User: How does this nanobody sit on its target, a DUF4926 domain-containing protein from Gammaproteobacteria?

Target: MCLGCFKSLREYDVVKVITEVKEQPKIEIGDIGTILLIFNNGEAFEVENILNNGDTKWQSTLTRKQIKWVKASE

Starting nanobody: QVQLQESGGGLVQPGGSLRLSCAASGFTSEILAERWYRQAPGEEREFVAFISVGSGRTNYADSVKGRFTISRDNGKNTLYLQMNSLKPEDTAVYFCVAFLDGLSMSWGQGTQVTVSS

Predicted starting complex, target first:
């Protein structure tokens, strides 16, 4: 039972990186990203960070513990 | 444990094409997704292309869209990157990476691509 889980994340939800991601230094704590895919029943997430100019800063798979929900997709 | 072996790198002139391959072996976990990263000298690794094994969904860094195509031959457990219209800024070591059912990533050792006139 997940007592602290008040929000199930969905594709295209906006999340924030809240932990250091080893061996991927372009990923910084505080970065905002969009969920592209969900793996293993919500245990891991493919996330992309797109800069304001439309360029990809990074894309990687992050675990539920590495991210925090910010807002839903439209 | 999964082992990834890249091949197909080399020296090519601007405007040329290369096809990279990444063969996966030694499976103890199912591969759920694969991707290519690259690292130019003095720079950090950057994302290039992604493919989901189950659905076949793909995504690309903006800098390679329209020029690179990621694909996978599931029968051979081999990941490909078709690189067309190569530019000097594509010069890098290219790594294949597999995301596994156990929530871990496995990295290849990389293959050098050099685009120079």

Model: All structures and outcomes here are computed, not measured. Numbering runs sequentially along each chain, not by an antibody scheme.

The binder's L32 and A33 in CDR1, F50 in CDR2 and F99 in CDR3 gather around target F39. Binder R35 and R57 form salt bridges with target E46 and E11, respectively, while the framework reaches target Q24, K26 and Q59. This design is the first parent, and any mutant that improves on the parent replaces it.

User: What does F to I at position 99 do?

Model: It is expected to reduce affinity sharply. F99 lies against target F39, A44 and T61, whereas the mutant cannot be placed reliably. A smaller, branched side chain may cover that patch poorly.

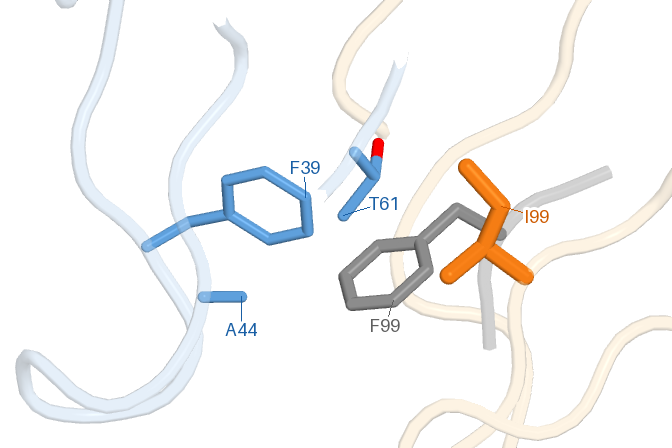
F to I at position 99 beside target F39, A44 and T61, with the old side chain gray, the new one orange and target residues blue. Only one of the repeated predictions is pictured each time, with dashes for its possible hydrogen bonds; the text counts only contacts that most of the models share.

User: And F to H at position 99?

Model: The calculation strongly disfavors it too, leaving the binding geometry uncertain. Histidine keeps a ring but is probably too polar to replace phenylalanine beside target F39.

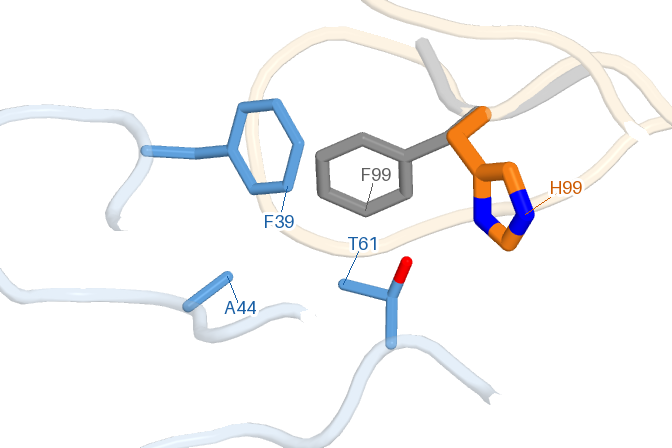
F to H at position 99, laid onto the parent's pose, with target F39, A44 and T61.

User: What about L to N at position 32?

Model: The modelled interaction gets much weaker. L32 rests against target F39, and no dependable complex emerges with asparagine, whose polar amide likely suits that aromatic surface less well.

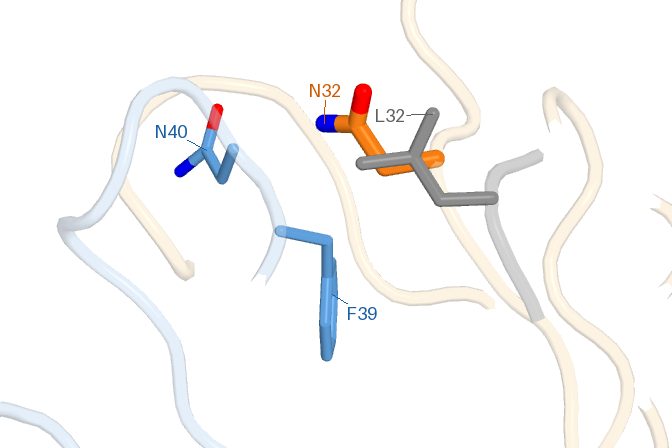
L to N at position 32, near target F39 and N40.

User: How does R to T at position 35 fare?

Model: It is expected to enhance affinity, and this mutant becomes the parent. The CDR1 arginine gives up its salt bridge to target E46 and hydrogen bond to T61, and threonine makes no lasting contact. Elsewhere, binder L32 gains target N40 and binder F99 gains target T63. Two other hydrogen bonds go, but so does a like-charge approach between binder D62 and target D55. The shorter side chain may let the surfaces settle together better.

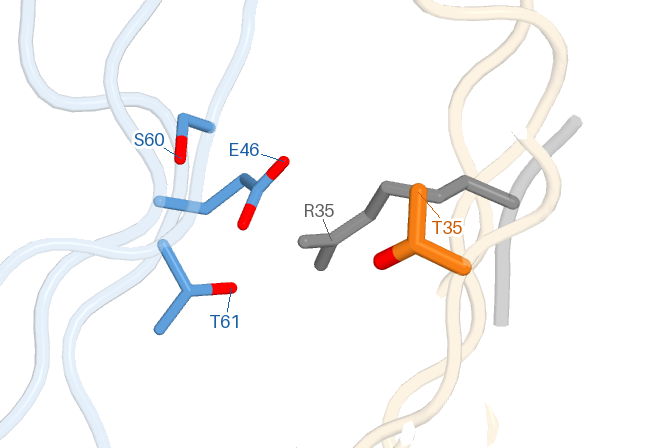
R to T at position 35, with target E46, S60 and T61.

User: What if we combine L to F at position 32, R to G at 57, D to S at 101 and L to W at 103?

Model: Predicted affinity falls steeply. The mutant has no trustworthy placement. Glycine cannot keep R57's salt bridge to target E11, and tryptophan might crowd target T63, but no single edit can be blamed.

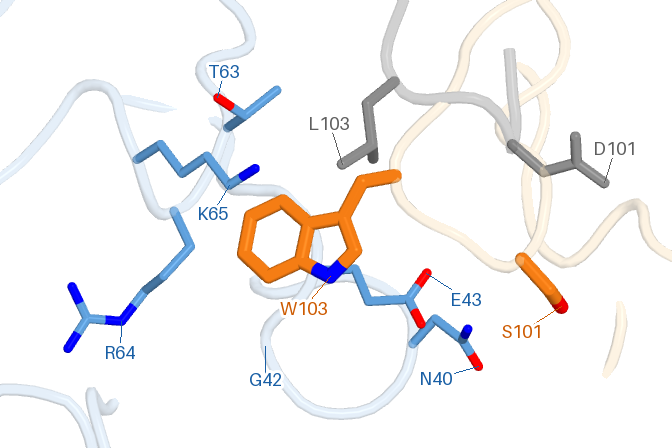
L to W at position 103 and D to S at 101, with target residues including N40, E43 and T63.

User: What happens with F to L at position 99?

Model: The modelled interaction gets weaker. Leucine keeps target F39 and T61 but loses A44 and T63, suggesting that it supplies the hydrophobicity without the ring's reach.

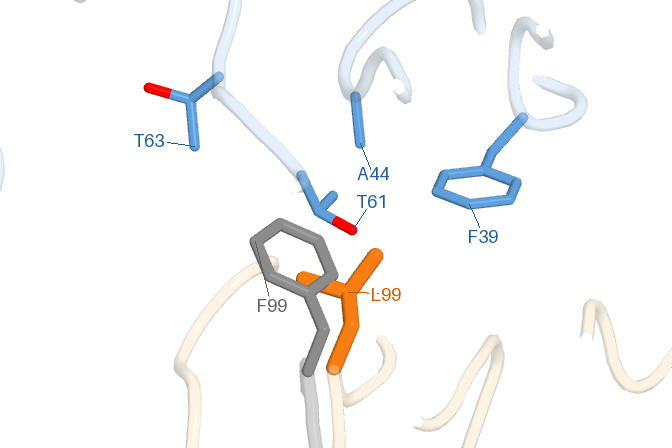
F to L at position 99, with target F39, A44, T61 and T63.

User: And L to F at position 32, N to S at 59, F to I at 99 and D to S at 101?

Model: This set is disfavored by the calculation. Binder F32 retains target F39 and N40, S101 still only grazes that N40, and binder S59 adds a hydrogen bond to target Q59. However, I99 keeps only target T61, which binder M105 no longer contacts. Thinner CDR3 packing plausibly outweighs the new bond.

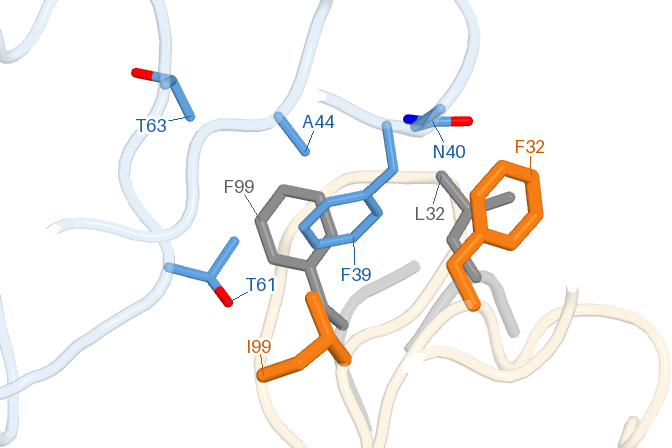
F to I at position 99 and L to F at 32, with target F39, N40, A44, T61 and T63.

User: What does G to D at position 102 do?

Model: The calculation favors it, so it is carried forward. Neither residue at this CDR3 position holds a steady target contact, although framework R45 gains a hydrogen bond to the backbone of target E23. Local contacts do not explain the improvement.

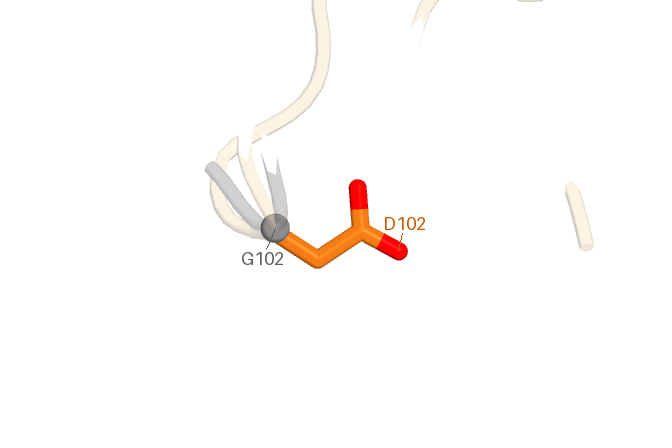
G to D at position 102, with no target residue close enough to draw.

User: How about S to A at position 52, F to L at 99, D to S at 101 and M to F at 105?

Model: The modelled interaction gets stronger, and all four edits enter the parent. F105 in CDR3 covers target T61 and T63, where methionine meets only T61. L99 gives up target A44 and T63, S101 drifts off target N40, and position 52 still just brushes target L37. Binder F50 gains target F39 as L32 loses it, and L103 gains target E43. The new ring may compensate for the smaller residue at 99, but its contribution is not isolated here.

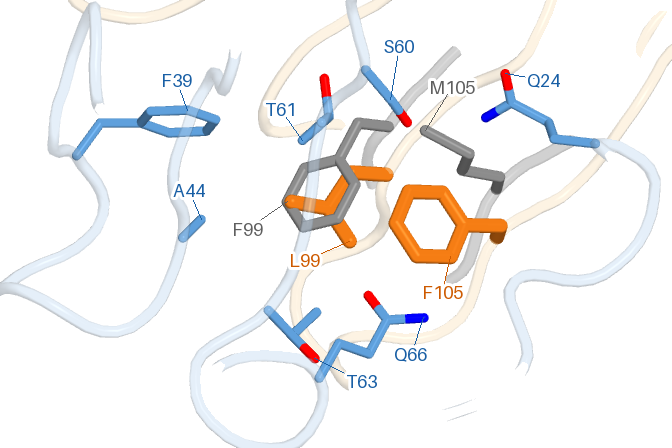
F to L at position 99 and M to F at 105, with target residues including F39, A44, T61 and T63.

User: And L to I at position 32?

Model: Predicted affinity is essentially unchanged, so the parent stays. Both side chains lean on target N40, consistent with their similar size and hydrophobicity.

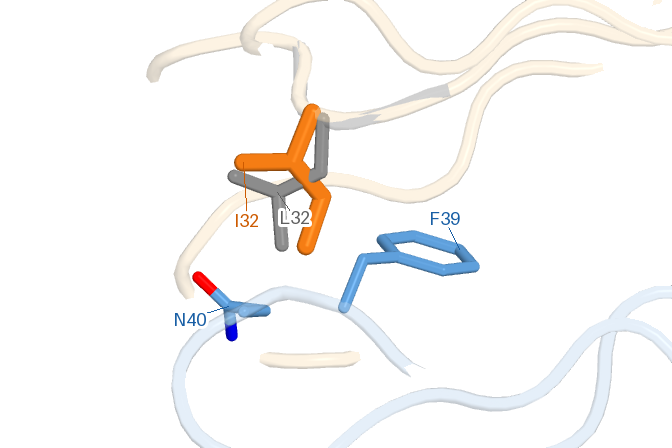
L to I at position 32, beside target F39 and N40.

User: What about A to W at position 52?

Model: This is heavily disfavored by the calculation. A52 in CDR2 only skims target L37, and with tryptophan the binder finds no convincing arrangement. There is probably too little room for so large a ring.

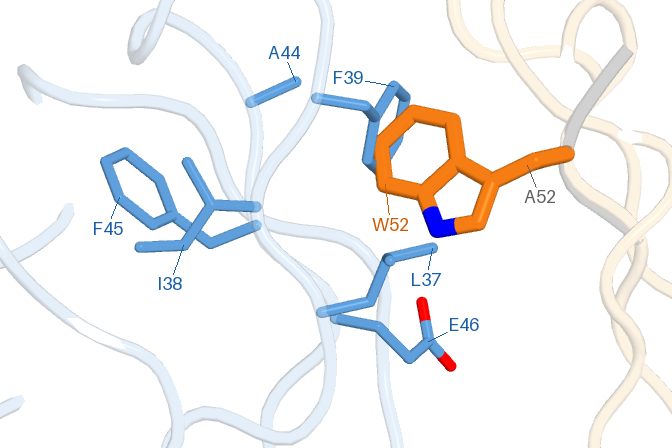
A to W at position 52, laid onto the parent's pose, with target residues including L37, F39 and E46.

User: What comes of F to Y at position 50, A to T at 52, N to G at 59 and L to N at 103?

Model: Together they are expected to reduce affinity greatly. In the parent, F50 meets target L37, F39 and E46, and L103 meets target E43; the mutant's contacts are uncertain. Added polarity at these packing sites may hurt, though the edits cannot be separated.

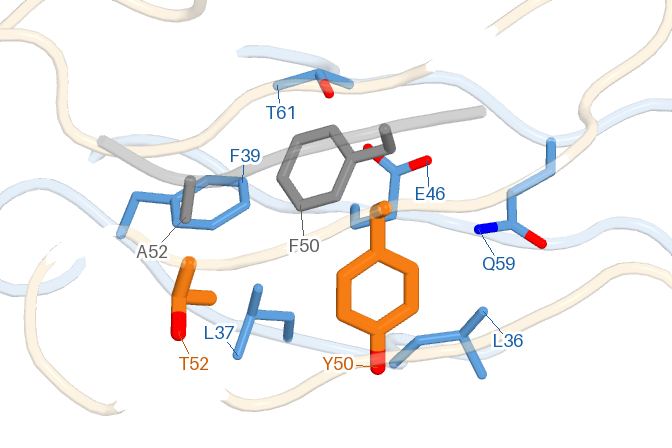
F to Y at position 50 and A to T at 52, with target residues including L37, F39 and E46.

User: And F to I at position 50, R to M at 57, L to R at 103 and F to L at 105?

Model: The modelled interaction becomes far weaker, with no reliable docking. Two interface rings and the charge facing target E11 disappear at once, and any of these losses could contribute.

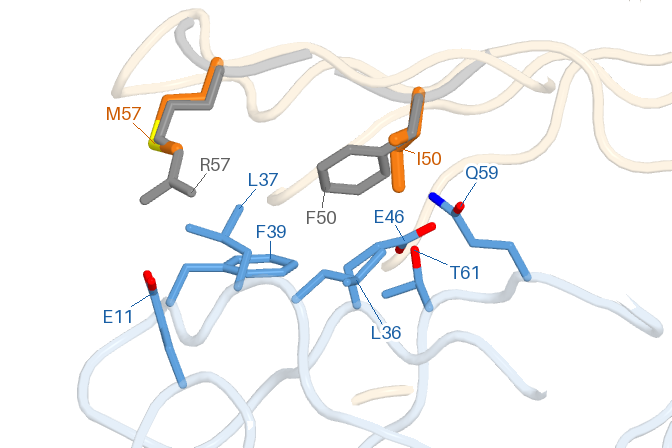
F to I at position 50 and R to M at 57, laid onto the parent's pose, with target residues including E11, L37 and F39.

User: What does F to L at position 105 do alone?

Model: A large drop in affinity is expected. Leucine loses the ring's contacts with target T61 and T63. Framework R45 also loses its hydrogen bond to target E23, and W107 its contact with target Q24, despite gains elsewhere. Methionine and phenylalanine both reach T61, so leucine may be too short.

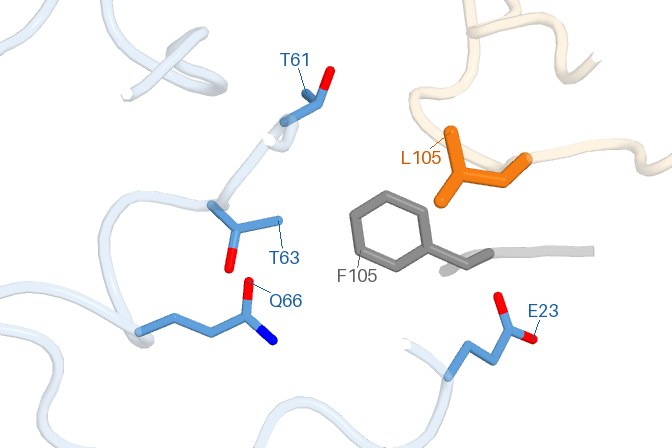
F to L at position 105, with target E23, T61, T63 and Q66.

User: How about T to S at position 35, F to L at 50, R to A at 57 and N to F at 59?

Model: The calculation strongly disfavors the combination. L50 keeps only target E46, A57 touches target L37 but cannot pair with E11, and S35 loses a faint contact with target T61. Binder F59 settles against target L36 and L37, apparently too little to compensate.

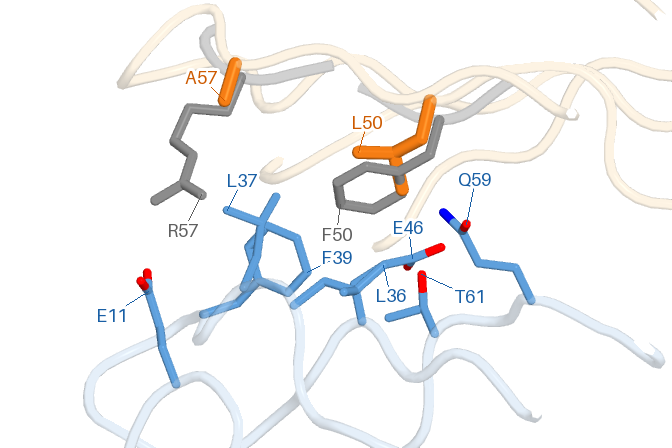
F to L at position 50 and R to A at 57, with target residues including E11, L37, F39 and E46.

User: And R to M at position 57 by itself?

Model: The modelled interaction weakens greatly. Methionine preserves the contact with target L37 but loses the salt bridge to E11. New contacts elsewhere with target F39 and Q59 do not rescue it, which suggests that the charge matters.

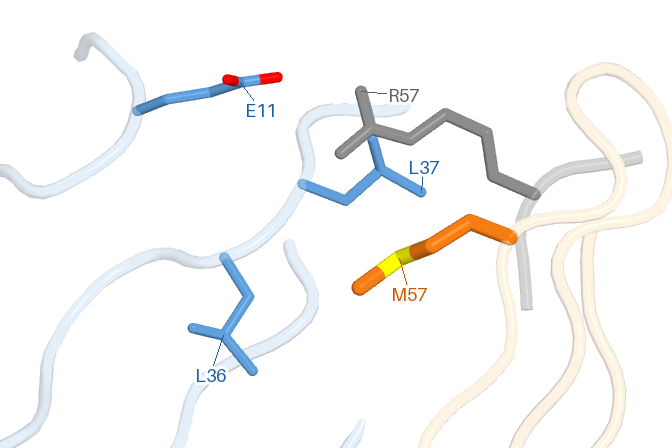
R to M at position 57, with target E11, L36 and L37.

User: Which design comes out best, and what does this target want?

Model: The best design is: QVQLQESGGGLVQPGGSLRLSCAASGFTSEILAETWYRQAPGEEREFVAFIAVGSGRTNYADSVKGRFTISRDNGKNTLYLQMNSLKPEDTAVYFCVALLSDLSFSWGQGTQVTVSS

It carries R to T at position 35, S to A at 52, F to L at 99, D to S at 101, G to D at 102 and M to F at 105. Its predicted interface is confident, and the calculation favors it far above the start.

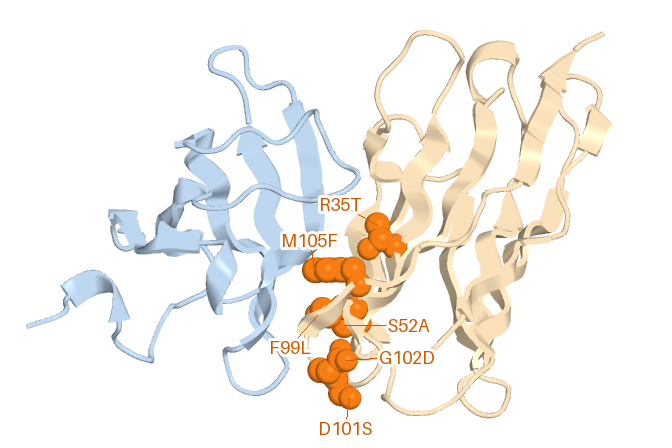
The final complex, with the target pale blue, the binder pale orange and side chains that differ from the start as orange spheres.

The predictions favor hydrophobic cover over target L37, F39, T61 and T63, supplied by binder A33, the rings of F50 and F105, and position 99. Phenylalanine beats leucine at 99 in isolation, though leucine serves in the combination containing F105. They also favor a positive R57 opposite target E11, threonine over arginine at 35, aspartate at 102, a small residue at 52, and leucine or isoleucine at 32. Framework Y37, R45 and W107 extend the interface to target E23 and Q24.

The edits to avoid, by these predictions, are asparagine at 32, tryptophan at 52, loss of charge at 57, isoleucine or histidine at 99, and leucine at 105. Replacing F50 also looks risky, although that evidence comes only from combined edits.